Client: How does a binder grip a site where greasy side chains sit among charged ones? My target is the regulatory protein RecX, and this mostly helical surface mixes leucines and a phenylalanine with lysines and aspartates.

The target sequence is: MTTPNHQIRCYSAALKMLMRREHSKLELFNKLQLKGYDDEIIDSAITQLVEQNYQSDERFAEAFILMRFNQGKGPVRIASELKLRGISSFNLSDFDWFKSAKEIRKKKFGDIVSLDFKEQAKQKRFLQSRGFNLDQINQSF

The starting nanobody is: QVQLVESGGGLVQAEGSLRLSCLVSGDISGYIFVGWYRQAPGKQREFVARITSADVTIYADSVRGRFTISKDNSKKTLYLQMGSLQPEDTAVYYCRLYGDGSYWGQGTQVTVSS

The predicted pose of the binder on its target:
């Protein structure tokens, strides 16, 4: 049985989370469910926060992409992470991922391109782990 | 407009198995998750399992290890394979889609006899 106190607490918890950073709807839903709120109460709180423009999946995606780009992550990894957070539509085109891959390789390994096949393979595995695609990795050398 | 239709409920003996199906129709682009909930007589509807559009599954503790959620995107169908059923699993089982809003099916009765 829901009560006004439970609705206020759920809304306040979600708002507190959003005041720290953007959240996707799925992130909020999962966190509020872990706190023990019923789905009806969670639905009401999230709907209200969306209507008030305190929650936006679009703003979450934009903030998340920028943060991960600044952390040196590539677009393949960022897309996967967004999908896990319930984001099915997002725009990665505002960033130069070829330039980013090159800068990340140089920062980790230095400016000089190694001619050693084993060293190049090591560097390619590193860039792949960061989430760059094959073309971006190859052109980083 | 999204519509959900459950099927596969029925009467089964304890330790038995059932498979529930939920046919989803309408525009579901951008949905976040689909899942199963249940409501026993005199109790609140409770979460059973969900699967996100990215295939991440989550289960209630009471069904973990006994129930398996899955989906077939080509058939637009959500499944719940229920094993090791106990009388406590007796409930009306509801299918749900969460996205722009929350959509519910009509429910299918599962009755587990001792």
């Amino acid at each position: 049985m829901t009560t006004p106190n439970h609705q206020i607490r759920c809304y306040s918890a979600a708002l507190k989370m959003l005041m720290r950073r953007e959240h996707s709807k799925l992130e909020l839903f999962n966190k509020l469910q872990l706190k023990g709120y019923d789905d009806e109460i969670i639905d009401s709180a999230i709907t209200q926060l969306v209507e008030q423009n305190y929650q936006s999946d679009e703003r979450f995606a934009e903030a998340f992409i920028l943060m991960r780009f600044n952390q040196g992550k590539g677009p393949v990894r960022i897309a996967s992470e967004l999908k896990l957070r319930g984001i099915s539509s997002f725009n990665l085109s505002d960033f130069d991922w070829f330039k980013s891959a090159k800068e990340i390789r140089k920062k980790k390994f230095g400016d000089i391109v190694s001619l050693d096949f084993k060293e190049q393979a090591k560097q390619k595995r590193f860039l792949q782990s960061r989430g760059f695609n094959l073309d971006q990795i190859n052109q980083s050398f | 407009q999204v519509q959900l239709v459950e099927s596969g409920g029925g009467l089964v003996q304890a330790e038995g198995s059932l498979r529930l199906s939920c046919l989803v129709s309408g525009d579901i682009s951008g949905y976040i998750f689909v899942g199963w909930y249940r409501q026993a007589p005199g109790k609140q509807r409770e979460f059973v399992a969900r699967i996100t559009s990215a295939d991440v599954t989550i289960y209630a503790d009471s069904v973990r290890g006994r129930f398996t959620i899955s989906k077939d995107n080509s058939k637009k169908t959500l499944y719940l394979q229920m094993g090791s059923l106990q009388p406590e699993d007796t409930a009306v089982y509801y299918c749900r889609l969460y996205g722009d809003g929350s959509y519910w099916g009509q429910g299918t009765q599962v009755t587990v006899s001792s």

Consultant: It has to cover the hydrophobic groups while leaving the charges with water or a partner. All structures and outcomes here come from computational prediction, not measurement. Numbering is sequential along each chain, without an antibody scheme.

At the start, binder Phe33, Arg50, Arg96 and Tyr98 gather around target Phe29. Binder Ile32 and Ala54 add nonpolar contacts, while Tyr37, Arg50 and Arg96 make polar ones. Each step is compared with the baseline, the best design so far.

Client: What does Thr52Met in CDR2 do?

Consultant: It is predicted to be very harmful. The binder's threonine only grazes target Leu26, and with methionine the nanobody has no reliable placement. Methionine can suit a leucine neighbour, so the trouble may be its length.

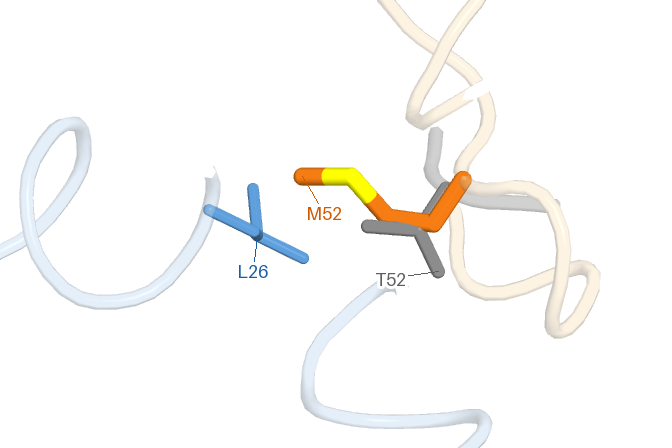
Thr52Met beside target Leu26, with the old side chain gray, the new one orange and target residues blue. These views use one predicted model apiece and draw its polar contacts as dashes; the text goes by what most predictions agree on, which may be fewer bonds.

Client: And an aromatic there, Thr52Trp?

Consultant: That too is predicted to be strongly harmful. The light touch on target Leu26 gives way to an uncertain complex. Both replacements are larger than threonine and lack its hydroxyl, suggesting a need for something small or polar.

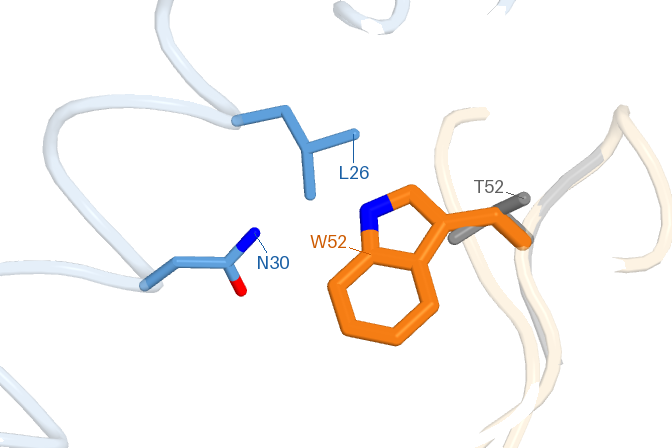
Thr52Trp laid onto the earlier design's pose, with target Leu26 and Asn30.

Client: What about Ile32His in CDR1?

Consultant: The prediction is that it is very harmful. Isoleucine rests against target Lys25 and Leu26, whereas the histidine variant cannot be placed with confidence. A polar ring is probably a poor match for leucine and the hydrocarbon stem of lysine.

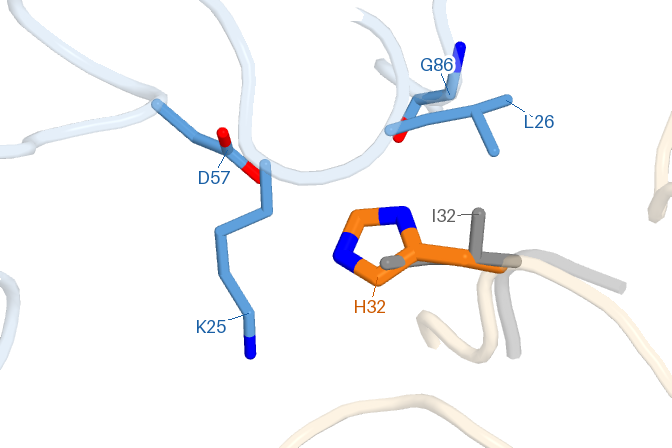
Ile32His with target Lys25, Leu26, Asp57 and Gly86.

Client: How does Ile58Pro in CDR2 fare?

Consultant: It is predicted to be harmful, though less so than the earlier edits. Isoleucine just brushes target Asn30, yet proline leaves the docking uncertain. With so little contact to lose, I suspect the backbone, which proline constrains and deprives of a hydrogen bond donor.

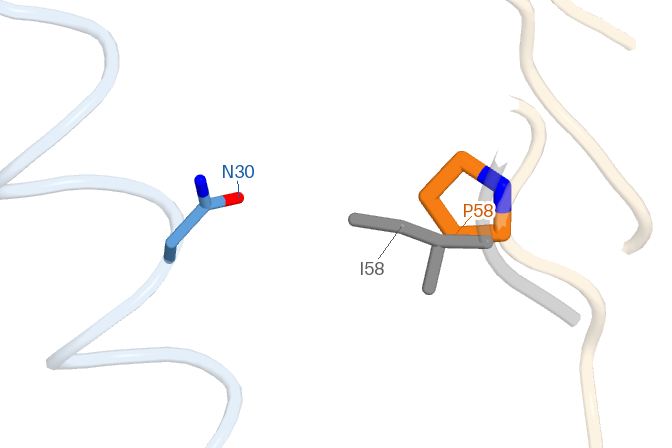
Ile58Pro near target Asn30.

Client: Suppose the step is Arg50Leu, also in CDR2?

Consultant: This is predicted to be severely harmful. The binder's arginine lies against target Phe29 and hydrogen bonds to Asn30 and Gln33. With leucine, no dependable arrangement emerges, plausibly because it is shorter and can make neither bond.

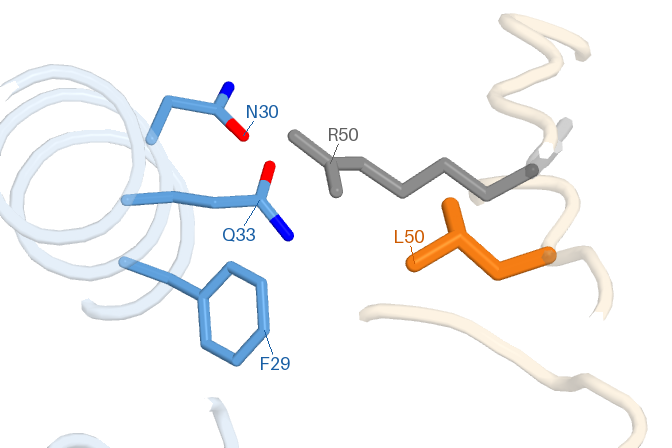
Arg50Leu with target Phe29, Asn30 and Gln33.

Client: What happens with Asp100Pro in CDR3?

Consultant: A very harmful effect is predicted. Aspartate has only marginal contact with target Lys25, and the proline variant finds no clear position. Losing a negative charge near lysine could matter, as could stiffening the loop, and this step cannot separate them.

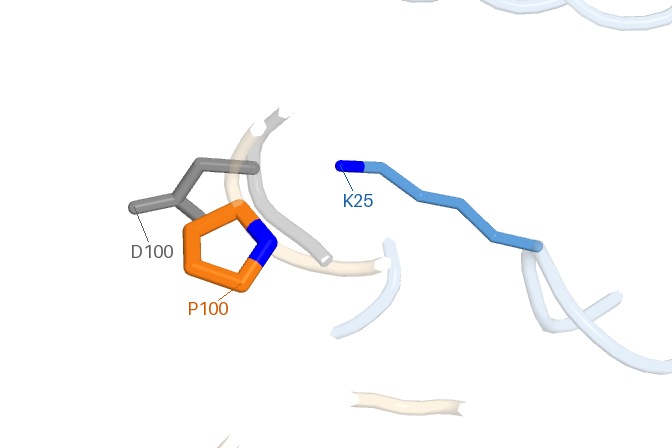
Asp100Pro near target Lys25.

Client: And Ile58Thr?

Consultant: It is predicted to be helpful, and it enters the baseline. Isoleucine's faint touch on target Asn30 goes, and threonine makes no lasting contact with the target, so contacts do not explain the gain. Unlike proline, threonine keeps isoleucine's branching and backbone NH, which may preserve the local structure.

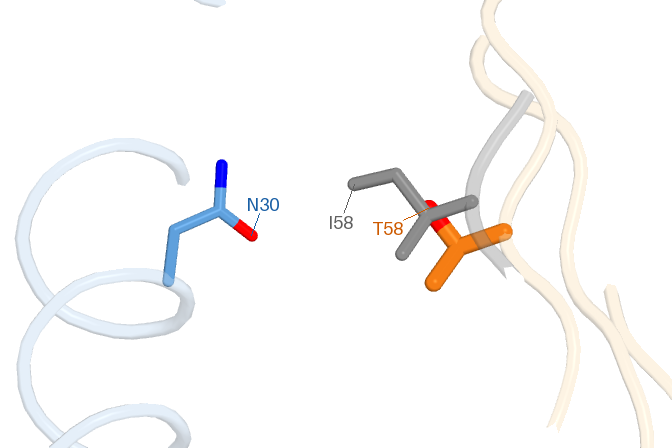
Ile58Thr near target Asn30.

Client: What does Tyr98Arg do in CDR3?

Consultant: Against the new baseline, it is predicted to be highly harmful. Tyrosine lightly touches target Lys25, Phe29, Asp43 and Ile46, while arginine leaves the complex unresolved. Although arginine could pair with Asp43, it removes a ring and brings positive charge near Lys25, which may cost more.

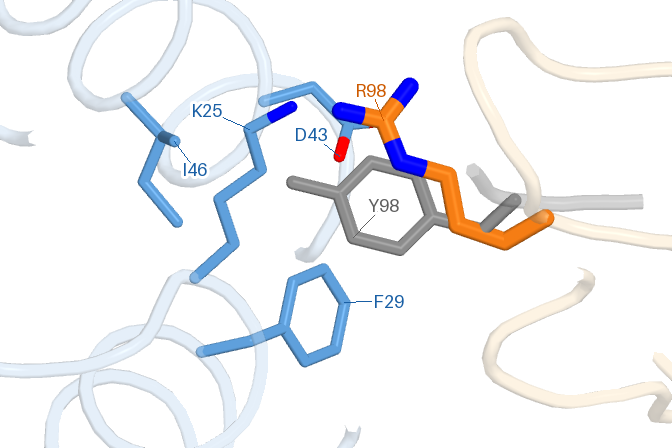
Tyr98Arg among target Lys25, Phe29, Asp43 and Ile46.

Client: How about Phe33Ala in CDR1?

Consultant: That is predicted to be very harmful. The binder's ring sits against target Phe29, and with alanine there is no trustworthy fit. A methyl group presumably cannot replace that aromatic surface.

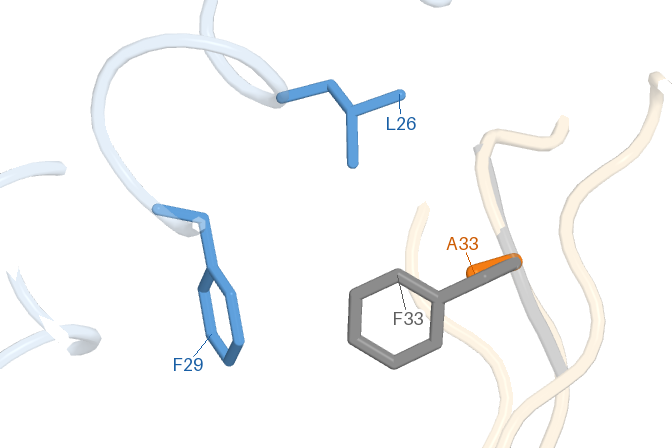
Phe33Ala laid onto the earlier design's pose, with target Leu26 and Phe29.

Client: And Ser102Leu in CDR3?

Consultant: It is predicted to be strongly harmful. Serine skims target Asp43, and the leucine variant has no settled orientation. A larger, greasy group probably suits this acidic part of the target less than a small hydroxyl does.

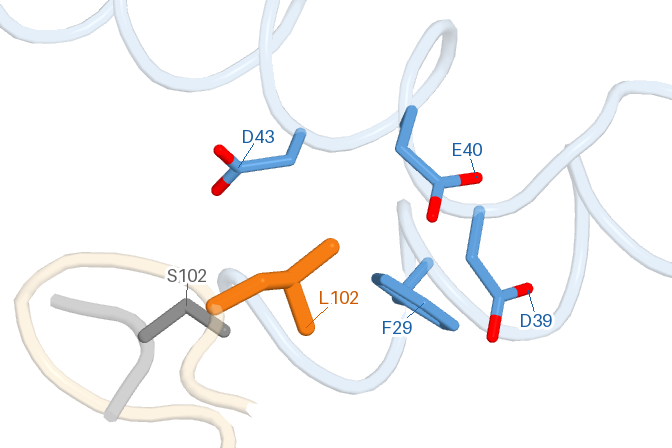
Ser102Leu with target Phe29, Asp39, Glu40 and Asp43.

Client: What comes of Tyr98Trp?

Consultant: This edit is predicted to be helpful, and it joins Ile58Thr in the baseline. Where tyrosine makes glancing contacts, tryptophan presses against target Lys25, Phe29 and Ile46 and hydrogen bonds to Asp43. Its indole offers a broad surface and an NH donor without arginine's charge, which seems to suit this mixed patch.

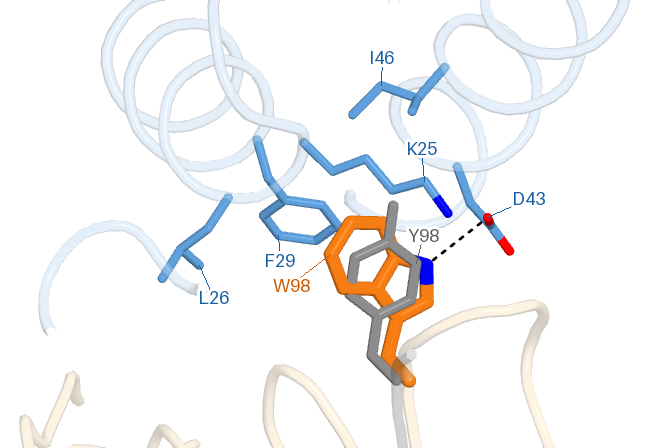
Tyr98Trp among target Lys25, Leu26, Phe29, Asp43 and Ile46.

Client: What about Ser53Ile in CDR2?

Consultant: The prediction is that it is helpful, so the baseline takes it on. Serine hardly reaches target Lys83, whereas isoleucine settles against Lys83 and the loop residues Gly86 and Ser88. The added hydrocarbon probably covers surface that serine leaves open.

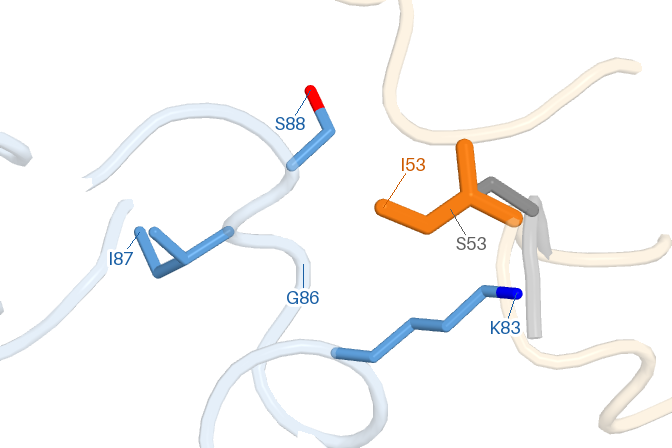
Ser53Ile with target Lys83, Gly86, Ile87 and Ser88.

Client: How does Arg50Tyr compare with that baseline?

Consultant: It is predicted to be very harmful. Tyrosine keeps the contact with target Phe29 and a hydrogen bond to Asn30, but loses the bond to Gln33. Taken with the leucine result, this suggests that arginine's reach and its charged, hydrogen bonding tip matter beyond covering the ring.

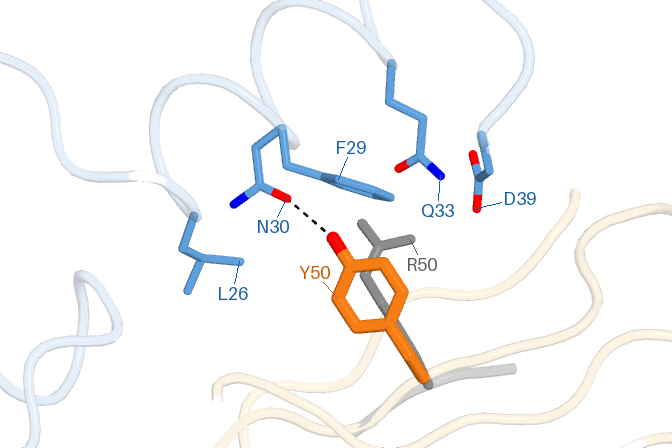
Arg50Tyr with target Leu26, Phe29, Asn30, Gln33 and Asp39.

Client: And Phe33Ile?

Consultant: A strongly harmful result is predicted. Isoleucine still meets target Phe29 and adds Leu26, but binder Arg50 loses its hydrogen bond to target Asn30. Since alanine also fares badly, the aromatic ring may both fit the target and support its neighbour.

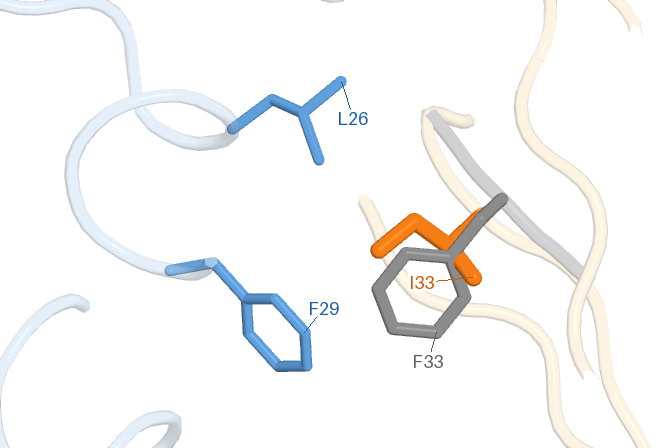
Phe33Ile beside target Leu26 and Phe29.

Client: What does Ala54Leu do in CDR2?

Consultant: It is predicted to be very harmful. Leucine contacts target Lys83 and Leu84 just as alanine does, but binder Ile53 loses its hold on target Lys83, Gly86 and Ser88. The extra bulk may prop the loop away from the surface.

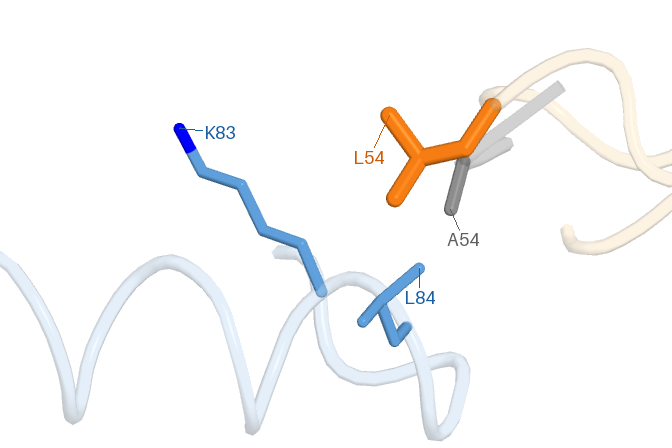
Ala54Leu beside target Lys83 and Leu84.

Client: Which design comes out best overall?

Consultant: The one carrying Ser53Ile/Ile58Thr/Tyr98Trp. It is predicted to be far better than the start, with a confidently modelled interface.

Its sequence is: QVQLVESGGGLVQAEGSLRLSCLVSGDISGYIFVGWYRQAPGKQREFVARITIADVTTYADSVRGRFTISKDNSKKTLYLQMGSLQPEDTAVYYCRLWGDGSYWGQGTQVTVSS

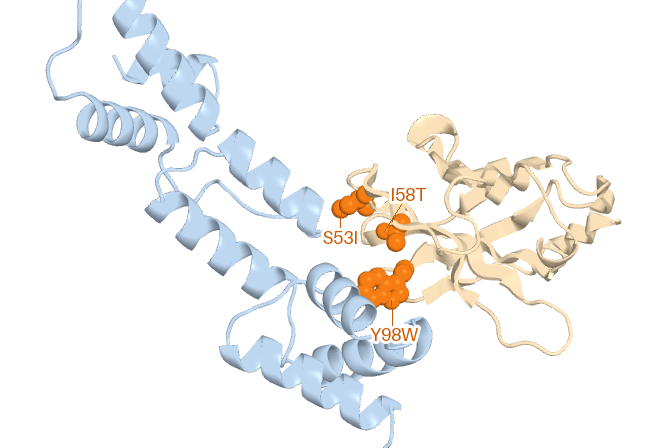
The whole final complex, with the target pale blue, the binder pale orange and the Ser53Ile/Ile58Thr/Tyr98Trp side chains as orange spheres.

Client: So what does this target want from a binder?

Consultant: The predictions favor surrounding target Phe29 with binder Phe33, Trp98 and Arg50, the last also bonding to target Asn30 and Gln33. They favor nonpolar side chains alongside: binder Ile32 on target Lys25 and Leu26, and binder Ile53 with a small Ala54 around target Lys83.

Polar partners complete the modelled interface. Binder Tyr37 hydrogen bonds to target Asp39, and binder Arg96 forms a salt bridge with target Asp43. Target Lys25 meets both the backbone of binder Gly99 and the charge of Asp100. Threonine is preferred at binder position 58, without a steady contact to explain it.

The predictions argue against the bulkier side chains tried at binder positions 52, 54 and 102, proline at 58 or 100, histidine at 32, arginine at 98, and giving up Phe33 or Arg50. They favor added size where it gains contact and leaves the neighbours' hold on the target intact.